Swaps in a minibinder against tubulin-specific chaperone A

A lone methionine sat amid the charged and polar side chains at the centre of this site, offering a patch of grease on a helical surface. The target was tubulin-specific chaperone A from Spirotrichea, possibly just one domain of it, and the binder was a 69-residue minibinder. Every statement about binding here was inferred from computed structures, and neither structures nor outcomes were measured.

Target sequence: MEKNAARTLKIKTSTLKRTQKDHQSYAKETKQLEEKLEALKAQEGADPYNIKKMEEQVAETAQMLPNAKTRIETALEDLEGFLGSNQENAELVASEDWKAAEQTLAEVKAFVETIW

Starting binder: SPEAERILQIAERLFARADEFLTLYDIRNAILDIIDEMGDDEVGRRVEELYQRYRAELRRRRAREGAGQ

Folding the sequences together gives this model.
């Protein structure tokens, strides 16, 4: 088996994992900032400039989510295409890298269903 | 390796100049794609650590600028 095919599979799998983690991180951060914003708004005498500043932080972080979504979609298609193009490579299909790729693909597809 | 250290130096310079979160993210992804082709997992981890530090610094800077404007 060519080292390049297995290496490519590892890279595409790692990329897909990373795109999922990125989206989760930005979504979590957005939620945490939204909670802080609500706490700030509830304070008596809260400074309107501090509220505006935190609203901007929420918006800046939330705008990352569409880009992160697009990167997930691209990485999914890329990995699915690679697996489809290599189905007749018996040594690669039998490899641990293939098993990890299928597992990652399933996990990310399930994740997508929970947030799309 | 000398190539890896040059990548890290370039990464830090690019991160330091980024004024938008999307720009930081794009730079990080481009650099990690290059590092993945090199197969150097340690350098990839170092780039991620740099990215996270500069992302936190950008957040602090944006918070200060918003308060002053």
């Amino acid at each position: 088996m060519e080292k390049n095919a297995a290496r490519t599979l590892k890279i595409k799998t790692s990329t897909l994992k990373r795109t999922q983690k990125d989206h989760q991180s930005y979504a979590k951060e957005t939620k945490q900032l939204e909670e802080k914003l609500e706490a700030l708004k509830a304070q008596e005498g809260a400074d309107p400039y501090n509220i505006k500043k935190m609203e901007e932080q929420v918006a800046e972080t939330a705008q990352m989510l569409p880009n992160a979504k697009t990167r997930i979609e691209t990485a999914l298609e890329d990995l699915e295409g690679f697996l489809g193009s290599n189905q007749e490579n018996a040594e690669l299909v039998a490899s641990e890298d293939w098993k990890a790729a299928e597992q990652t693909l399933a996990e990310v597809k399930a994740f997508v269903e929970t947030i799309w | 390796s000398p190539e890896a250290e040059r990548i890290l130096q370039i990464a830090e310079r690019l991160f330091a100049r980024a004024d938008e979160f999307l720009t930081l993210y794009d730079i990080r992804n481009a650099i990690l794609d290059i590092i993945d082709e090199m197969g150097d997992d340690e350098v990839g981890r170092r780039v991620e650590e740099l990215y996270q530090r500069y992302r936190a610094e950008l957040r602090r800077r944006r918070a200060r600028e918003g308060a002053g404007q």

The binder began with two helices against the target. Along helix 2, its Phe21, Leu22 and Tyr25 lay around that methionine, the target's Met64, while its Arg28, Leu32 and Asp36 approached the target's Arg18. Helix 3 presented Tyr51, Arg55, Arg59 and Arg62 toward the target's Tyr26, Glu29 and Glu60. A script chose the swaps, all in the binder, and each candidate was built on and compared with the best design so far, the baseline.

Candidate 1, Tyr25→His + Tyr51→Lys, ranked far worse. The binder's Tyr25 had hydrogen-bonded to the target's Asp22 and lain against its Tyr26, Met64, Asn67 and Arg71, while Tyr51 had hydrogen-bonded to the target's Tyr26. No reliable docking was predicted afterwards. Histidine has less reach and lysine has no ring, so either replacement could have been responsible.

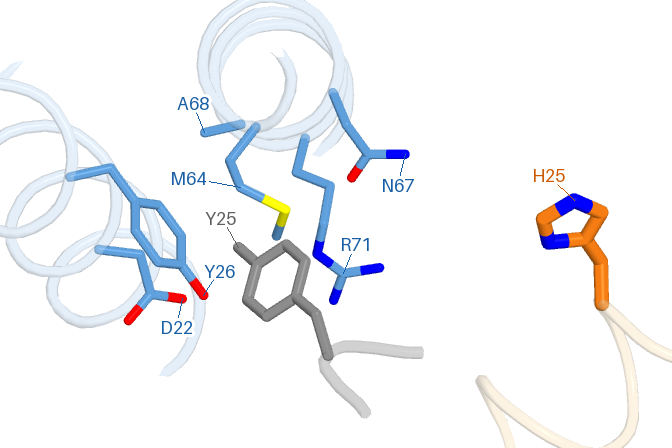
Tyr25→His laid onto the baseline's pose near the target's Asp22, Met64 and Arg71, with the old side chain gray, the new one orange and target residues blue. Only one of the repeated predictions is pictured each time, with dashes for its possible hydrogen bonds; only those that persist from model to model count as bonds in the text.

Candidate 2, Glu37→Leu + Ala67→Ser, scored level with the baseline. Binder position 37 still hydrogen-bonded to the target's Arg7, using its backbone, which leucine supplies as well as glutamate. Ser67, in the binder's tail, picked up a hydrogen bond to the target's Glu56 without evident benefit. Neither swap was kept.

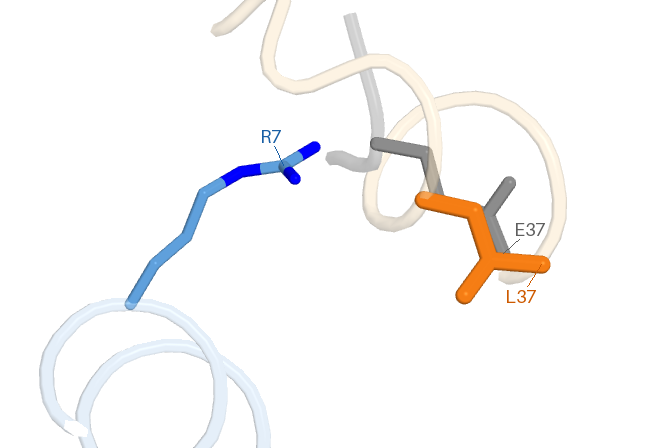
Glu37→Leu beside the target's Arg7.

Candidate 3, Arg62→Lys + Ala63→Met, was predicted to strengthen binding. Lysine preserved the salt bridge to the target's Glu60 and also packed against that residue. Where alanine had only grazed the target's Lys53, the longer methionine rested on its Gln57, and the binder's Arg59 gained a hydrogen bond to Gln57 too. Closer packing at the end of helix 3 probably helped, though the credit could not be divided. This became the baseline.

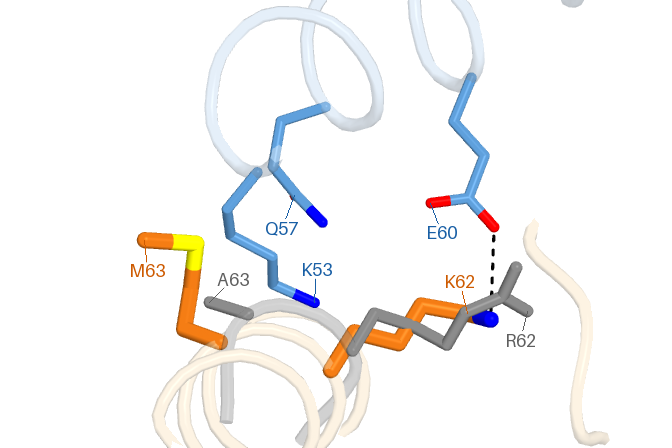
Arg62→Lys + Ala63→Met with the target's Lys53, Gln57 and Glu60.

Candidate 4, Tyr51→Trp + Arg55→Val, was far inferior by the score. Both original residues had engaged the target's Tyr26, and Arg55 had also formed a salt bridge with its Glu29. The candidate had no dependable placement on the target. Valine is short and uncharged, and tryptophan lacks tyrosine's hydroxyl, so the pair may have dismantled this polar anchor.

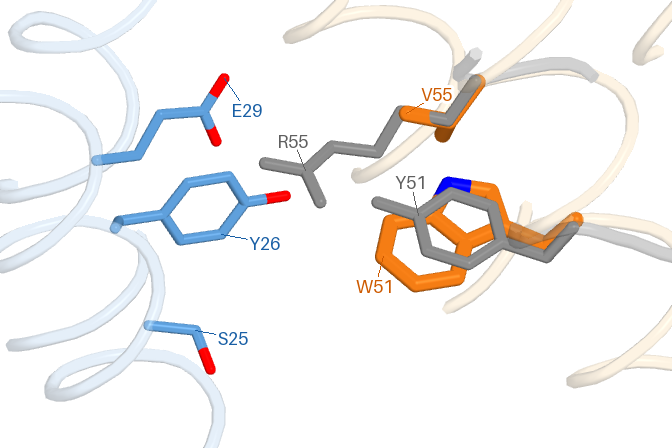
Tyr51→Trp + Arg55→Val near the target's Ser25, Tyr26 and Glu29.

Candidate 5, Leu22→Phe + Arg28→His, scored far below the baseline. Leucine had touched the target's Met64 and Asn67, but phenylalanine kept only Asn67. His28 made no lasting contact, forfeiting arginine's salt bridge to the target's Asp22. The binder's Tyr25 also let go of the target's Asp22 and Arg71, and new hydrogen bonds elsewhere apparently did not compensate.

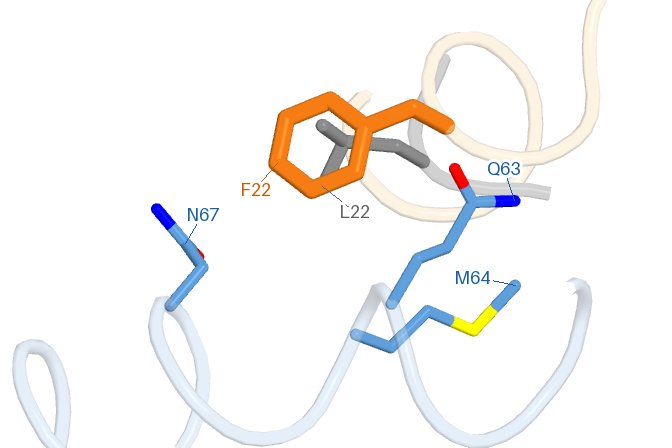
Leu22→Phe beside the target's Gln63, Met64 and Asn67.

Candidate 6, Asn29→Tyr + Arg59→Tyr, was expected to be a much weaker binder. The new Tyr29 spread across the target's Arg18, Thr19 and Arg71 and hydrogen-bonded to its Asp22, while the binder's Tyr25 lost its own bond to Asp22, suggesting competition. Tyr59 retained none of arginine's links to the target's Glu29, Gln57 and Thr61. Extra contacts in one place had come with losses in others.

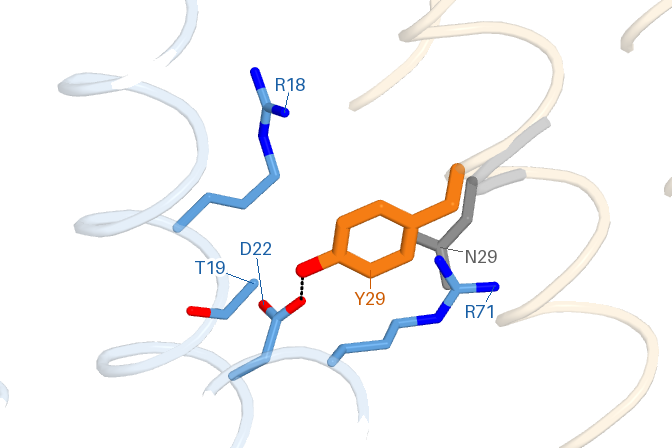
Asn29→Tyr among the target's Arg18, Thr19, Asp22 and Arg71.

Candidate 7, Ile31→Val + Arg60→Glu, ranked better. Neither binder position touched the target consistently before or after, so the contacts did not explain the gain. An effect on the binder's own packing or charge balance was possible, since glutamate interrupted a run of arginines. Both swaps entered the baseline.

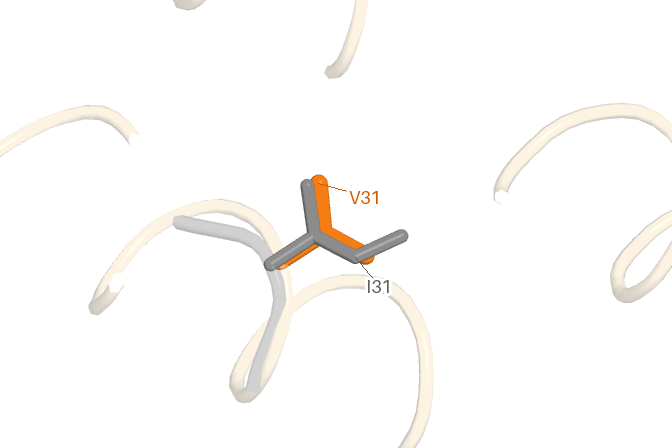
Ile31→Val, with no target residue near enough to draw.

Candidate 8, Tyr51→Met + Gln69→Met, was predicted to weaken binding greatly. Met51, lacking a hydroxyl, lost the hydrogen bond to the target's Tyr26, and Met69 gave up only a faint brush with its Tyr49. The binder shifted, and its Arg55 no longer bonded to the target's Ser25 or packed against Tyr26. Tyr51 seemed the likelier loss to matter, perhaps because it held helix 3 in position.

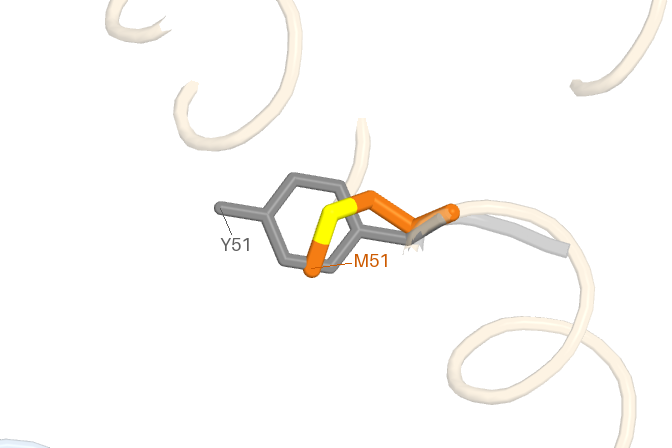
Tyr51→Met with the old binder laid onto the new pose and no target residue near enough to draw.

Candidate 9, Tyr25→Asn + Arg59→Leu, fell far below the baseline in score. It removed the ring that had linked the target's Asp22, Met64 and Arg71, along with the charge facing its Glu29, and no convincing complex emerged. Asparagine can hydrogen-bond, but is probably too small to span tyrosine's partners, and leucine offers no polar group.

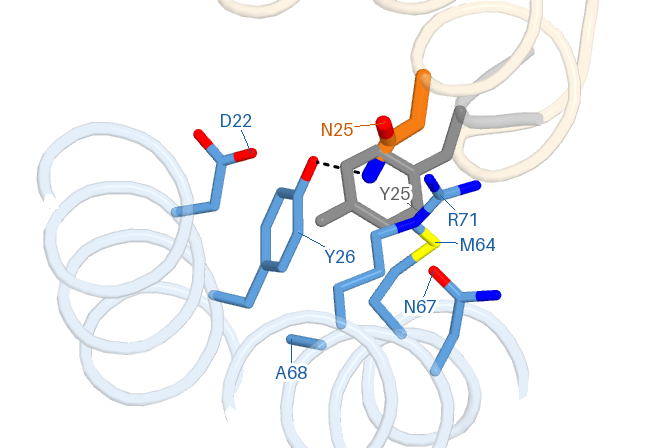
Tyr25→Asn near the target's Asp22, Met64, Asn67 and Arg71.

Candidate 10, Asp26→His + Arg28→Ile, ranked much worse. Binder position 26 merely skimmed the target's Asn67 in either form. Ile28 fell out of contact, whereas arginine had paired with the target's Asp22 and lain against its Arg18. As in candidate 5, removing an arginine that sat near a like charge brought no gain, suggesting that the salt bridge outweighed the repulsion.

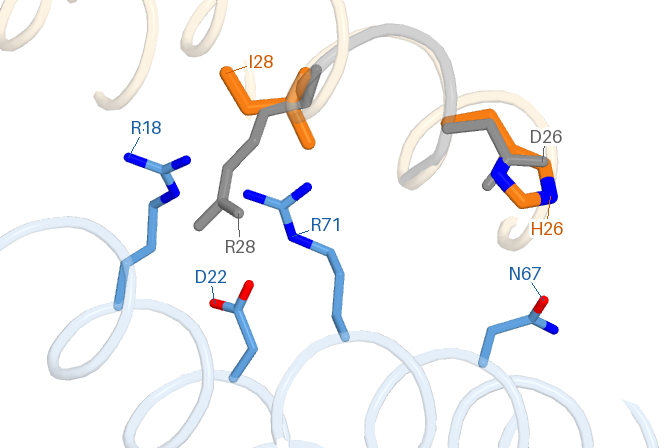
Asp26→His + Arg28→Ile with the target's Arg18, Asp22, Asn67 and Arg71.

Candidate 11, Glu37→Asp + Arg59→Met, was greatly inferior by the score. Asp37 maintained the backbone bond to the target's Arg7. Met59 leaned on the target's Gln57, but could not reproduce the salt bridge to Glu29 or the hydrogen bonds to Gln57 and Thr61. That pointed to position 59, where a long side chain alone seemed insufficient.

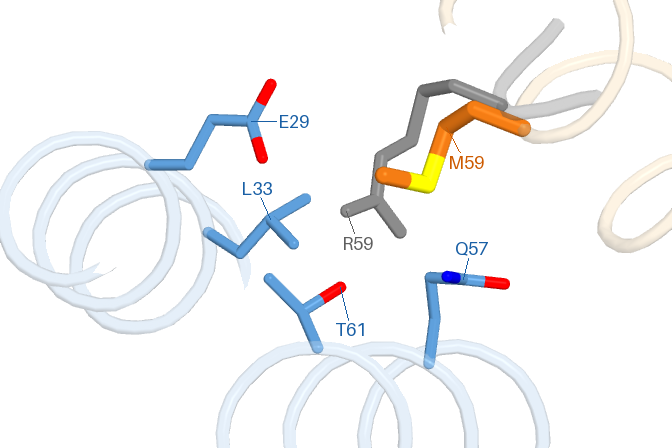
Arg59→Met among the target's Glu29, Leu33, Gln57 and Thr61.

Candidate 12, Asp33→Pro + Arg59→Lys, was expected to bind far more weakly. Lysine held the salt bridge to the target's Glu29 but dropped the hydrogen bonds to its Gln57 and Thr61, which arginine's broad guanidinium group could make at the same time. The binder's Asp33 had hardly met the target, yet proline there may have distorted helix 2, and nearby Asp36 lost its backbone bond to the target's Arg7. Either swap could have been costly.

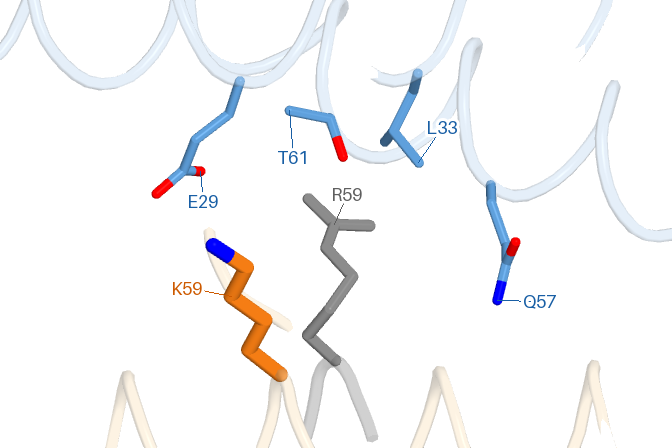
Arg59→Lys among the target's Glu29, Leu33, Gln57 and Thr61.

Candidate 13, Phe21→Tyr + Glu37→Gln, scored far lower than the baseline. Tyr21 hydrogen-bonded to the target's Glu56 and stayed on its Glu60, but left Met64. Gln37 kept the backbone bond to the target's Arg7 and added contact with Ile11. The added hydroxyl may have drawn the ring away from its nonpolar partner, and the binder's Asp36, Arg55 and Arg59 also shed hydrogen bonds.

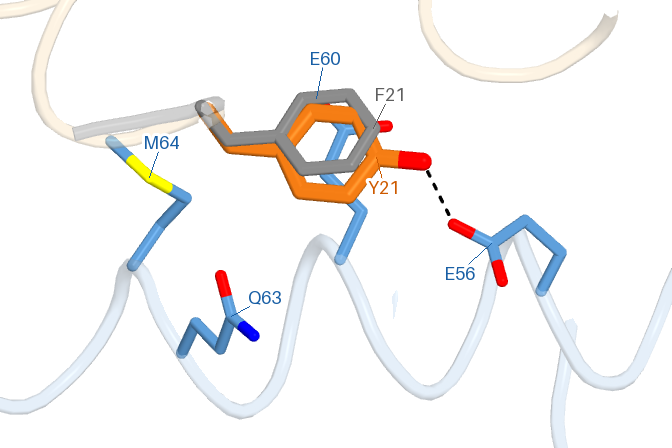
Phe21→Tyr near the target's Glu56, Glu60 and Met64, with the old binder laid onto the new pose.

Candidate 14, Asp19→Ser + Asn29→Gln, came out far worse in rank. The binder's Asp19 had only just reached the target's Glu60, and serine made no regular contact. The longer Gln29 moved from the target's Arg71 to its Arg18, the binder's Arg28 stopped packing on Arg18, and the pose changed. Despite new salt bridges from the binder's Asp26 and Asp33, the result suggested that extra length at position 29 disturbed the fit.

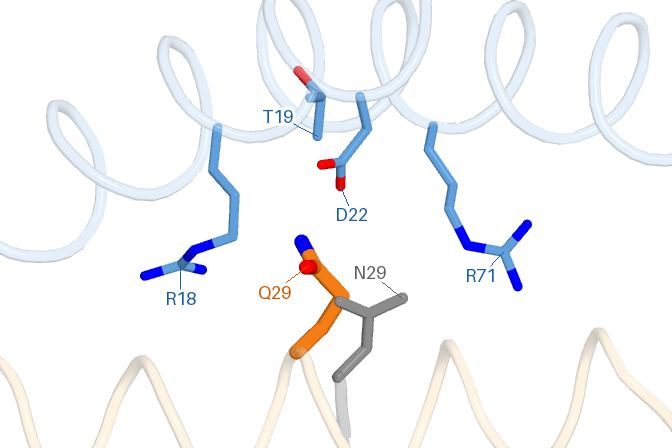
Asn29→Gln among the target's Arg18, Thr19, Asp22 and Arg71.

Candidate 15, Phe21→Leu + Tyr51→Arg, was predicted to weaken binding sharply. Phe21 had covered the target's Glu60 and Met64, and Tyr51 had bonded to its Tyr26. With both rings gone, the binder's position was too uncertain to assign contacts, leaving open which loss mattered more.

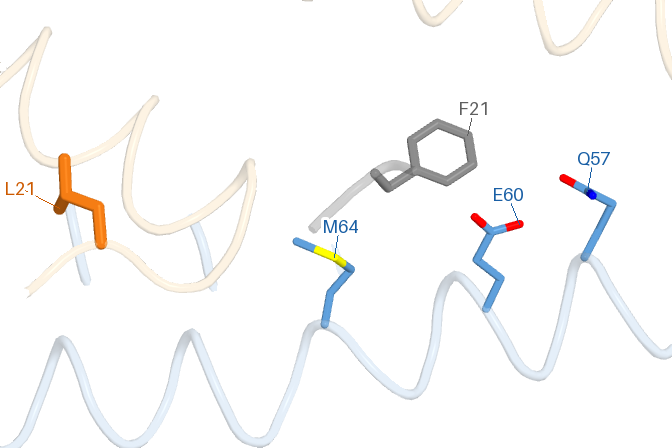
Phe21→Leu laid onto the baseline's pose near the target's Gln57, Glu60 and Met64.

Candidate 16, Glu65→Leu + Ala67→Ser, was superior by the score. In the binder's tail, glutamate had scarcely reached the target's Lys53, whereas leucine settled against its Asn50. Ser67 had no persistent partner. The contacts made leucine the likelier contributor, perhaps by steadying the tail, but it was never tested alone. Both swaps were carried forward.

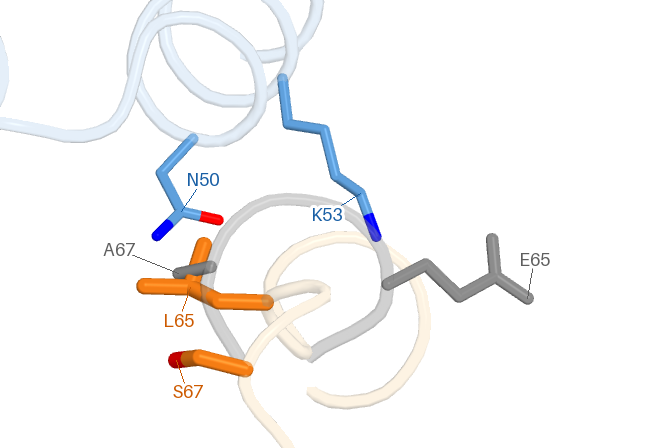
Glu65→Leu + Ala67→Ser near the target's Asn50 and Lys53, with the old binder laid onto the new pose.

Candidate 17, Phe21→Tyr + Leu22→Ile, scored below the new baseline. Ile22 kept leucine's contacts with the target's Met64 and Asn67. Tyr21 remained on the target's Glu60 and this time on Met64 too, but traded a backbone hydrogen bond to Glu60 for a bond to Gln57. Here and in candidate 13, the hydroxyl found a polar partner and may have nudged the residue from its preferred seat. Isoleucine's poorer fit to helices could also have contributed.

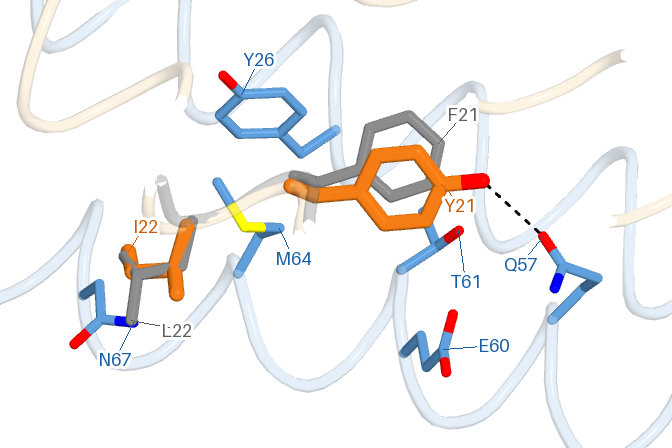
Phe21→Tyr + Leu22→Ile with the target's Gln57, Glu60, Met64 and Asn67.

Candidate 18, Glu37→Gln + Arg55→Gln, was expected to be a far weaker binder. Arg55 had hydrogen-bonded to the target's Ser25 and Tyr26 and paired with its Glu29, while Glu37 had bonded to the target's Arg7 through its backbone. No trustworthy pose remained. Shortening and neutralising position 55 seemed the likelier cause, although Glu37→Gln had also appeared in the low-ranking candidate 13.

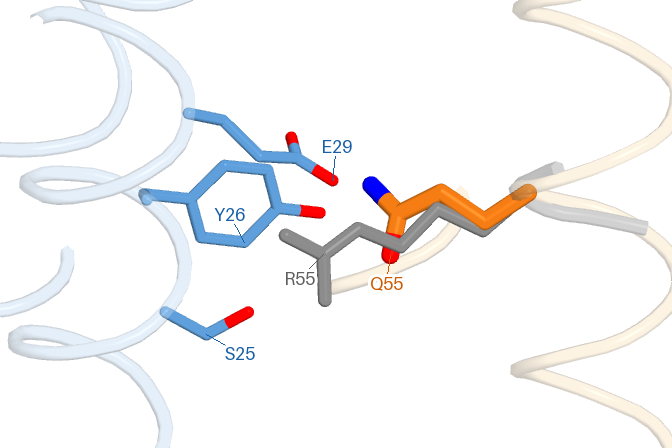
Arg55→Gln laid onto the baseline's pose near the target's Ser25, Tyr26 and Glu29.

The best design overall was candidate 16, carrying Ile31→Val + Arg60→Glu + Arg62→Lys + Ala63→Met + Glu65→Leu + Ala67→Ser. It ranked far better than the start, and its interface was predicted with confidence.

Final binder: SPEAERILQIAERLFARADEFLTLYDIRNAVLDIIDEMGDDEVGRRVEELYQRYRAELRERKMRLGSGQ

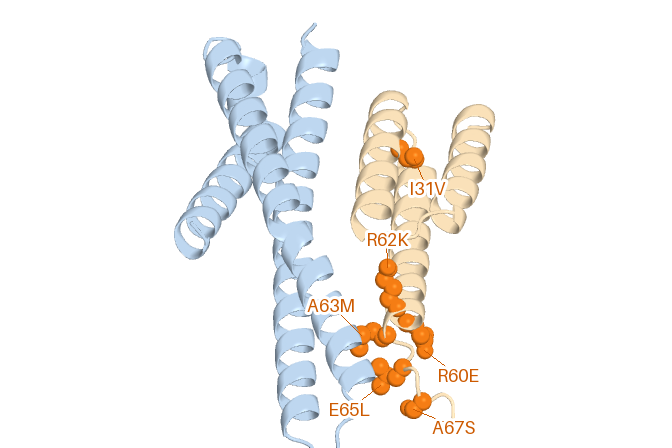
The whole final complex, with the target pale blue, the binder pale orange and side chains that differ from the start as orange spheres.

Because swaps always came in pairs, the preferences at single positions remained inferences. On the binder's helix 2, the predictions favored phenylalanine at 21 and leucine at 22 over the target's Met64, with tyrosine at 25 joining that patch to its Asp22. They favored arginine at 28 for the same Asp22, and a compact asparagine at 29 against the target's Arg71. The binder's Leu32 and Asp36 met the target's Arg18 but were never varied, and position 37 bonded through its backbone.

On helix 3, the predictions favored tyrosine at 51 for the target's Tyr26, and arginines at 55 and 59, each combining a salt bridge to the target's Glu29 with further hydrogen bonds. Room for improvement appeared beyond them. In the final design, Lys62 paired with the target's Glu60, Met63 nestled among its Leu33, Met54 and Gln57, and Leu65 rested on its Asn50, while the tail's backbone bonded to Asn50 and Lys53.

The predictions disfavored designs that replaced the binder's aromatic anchors or Arg28, Arg55 and Arg59, enlarged positions 22 or 29, or put proline into helix 2. They favored an intact central network of rings and arginines, extended by nonpolar packing where helix 3 gave way to the tail.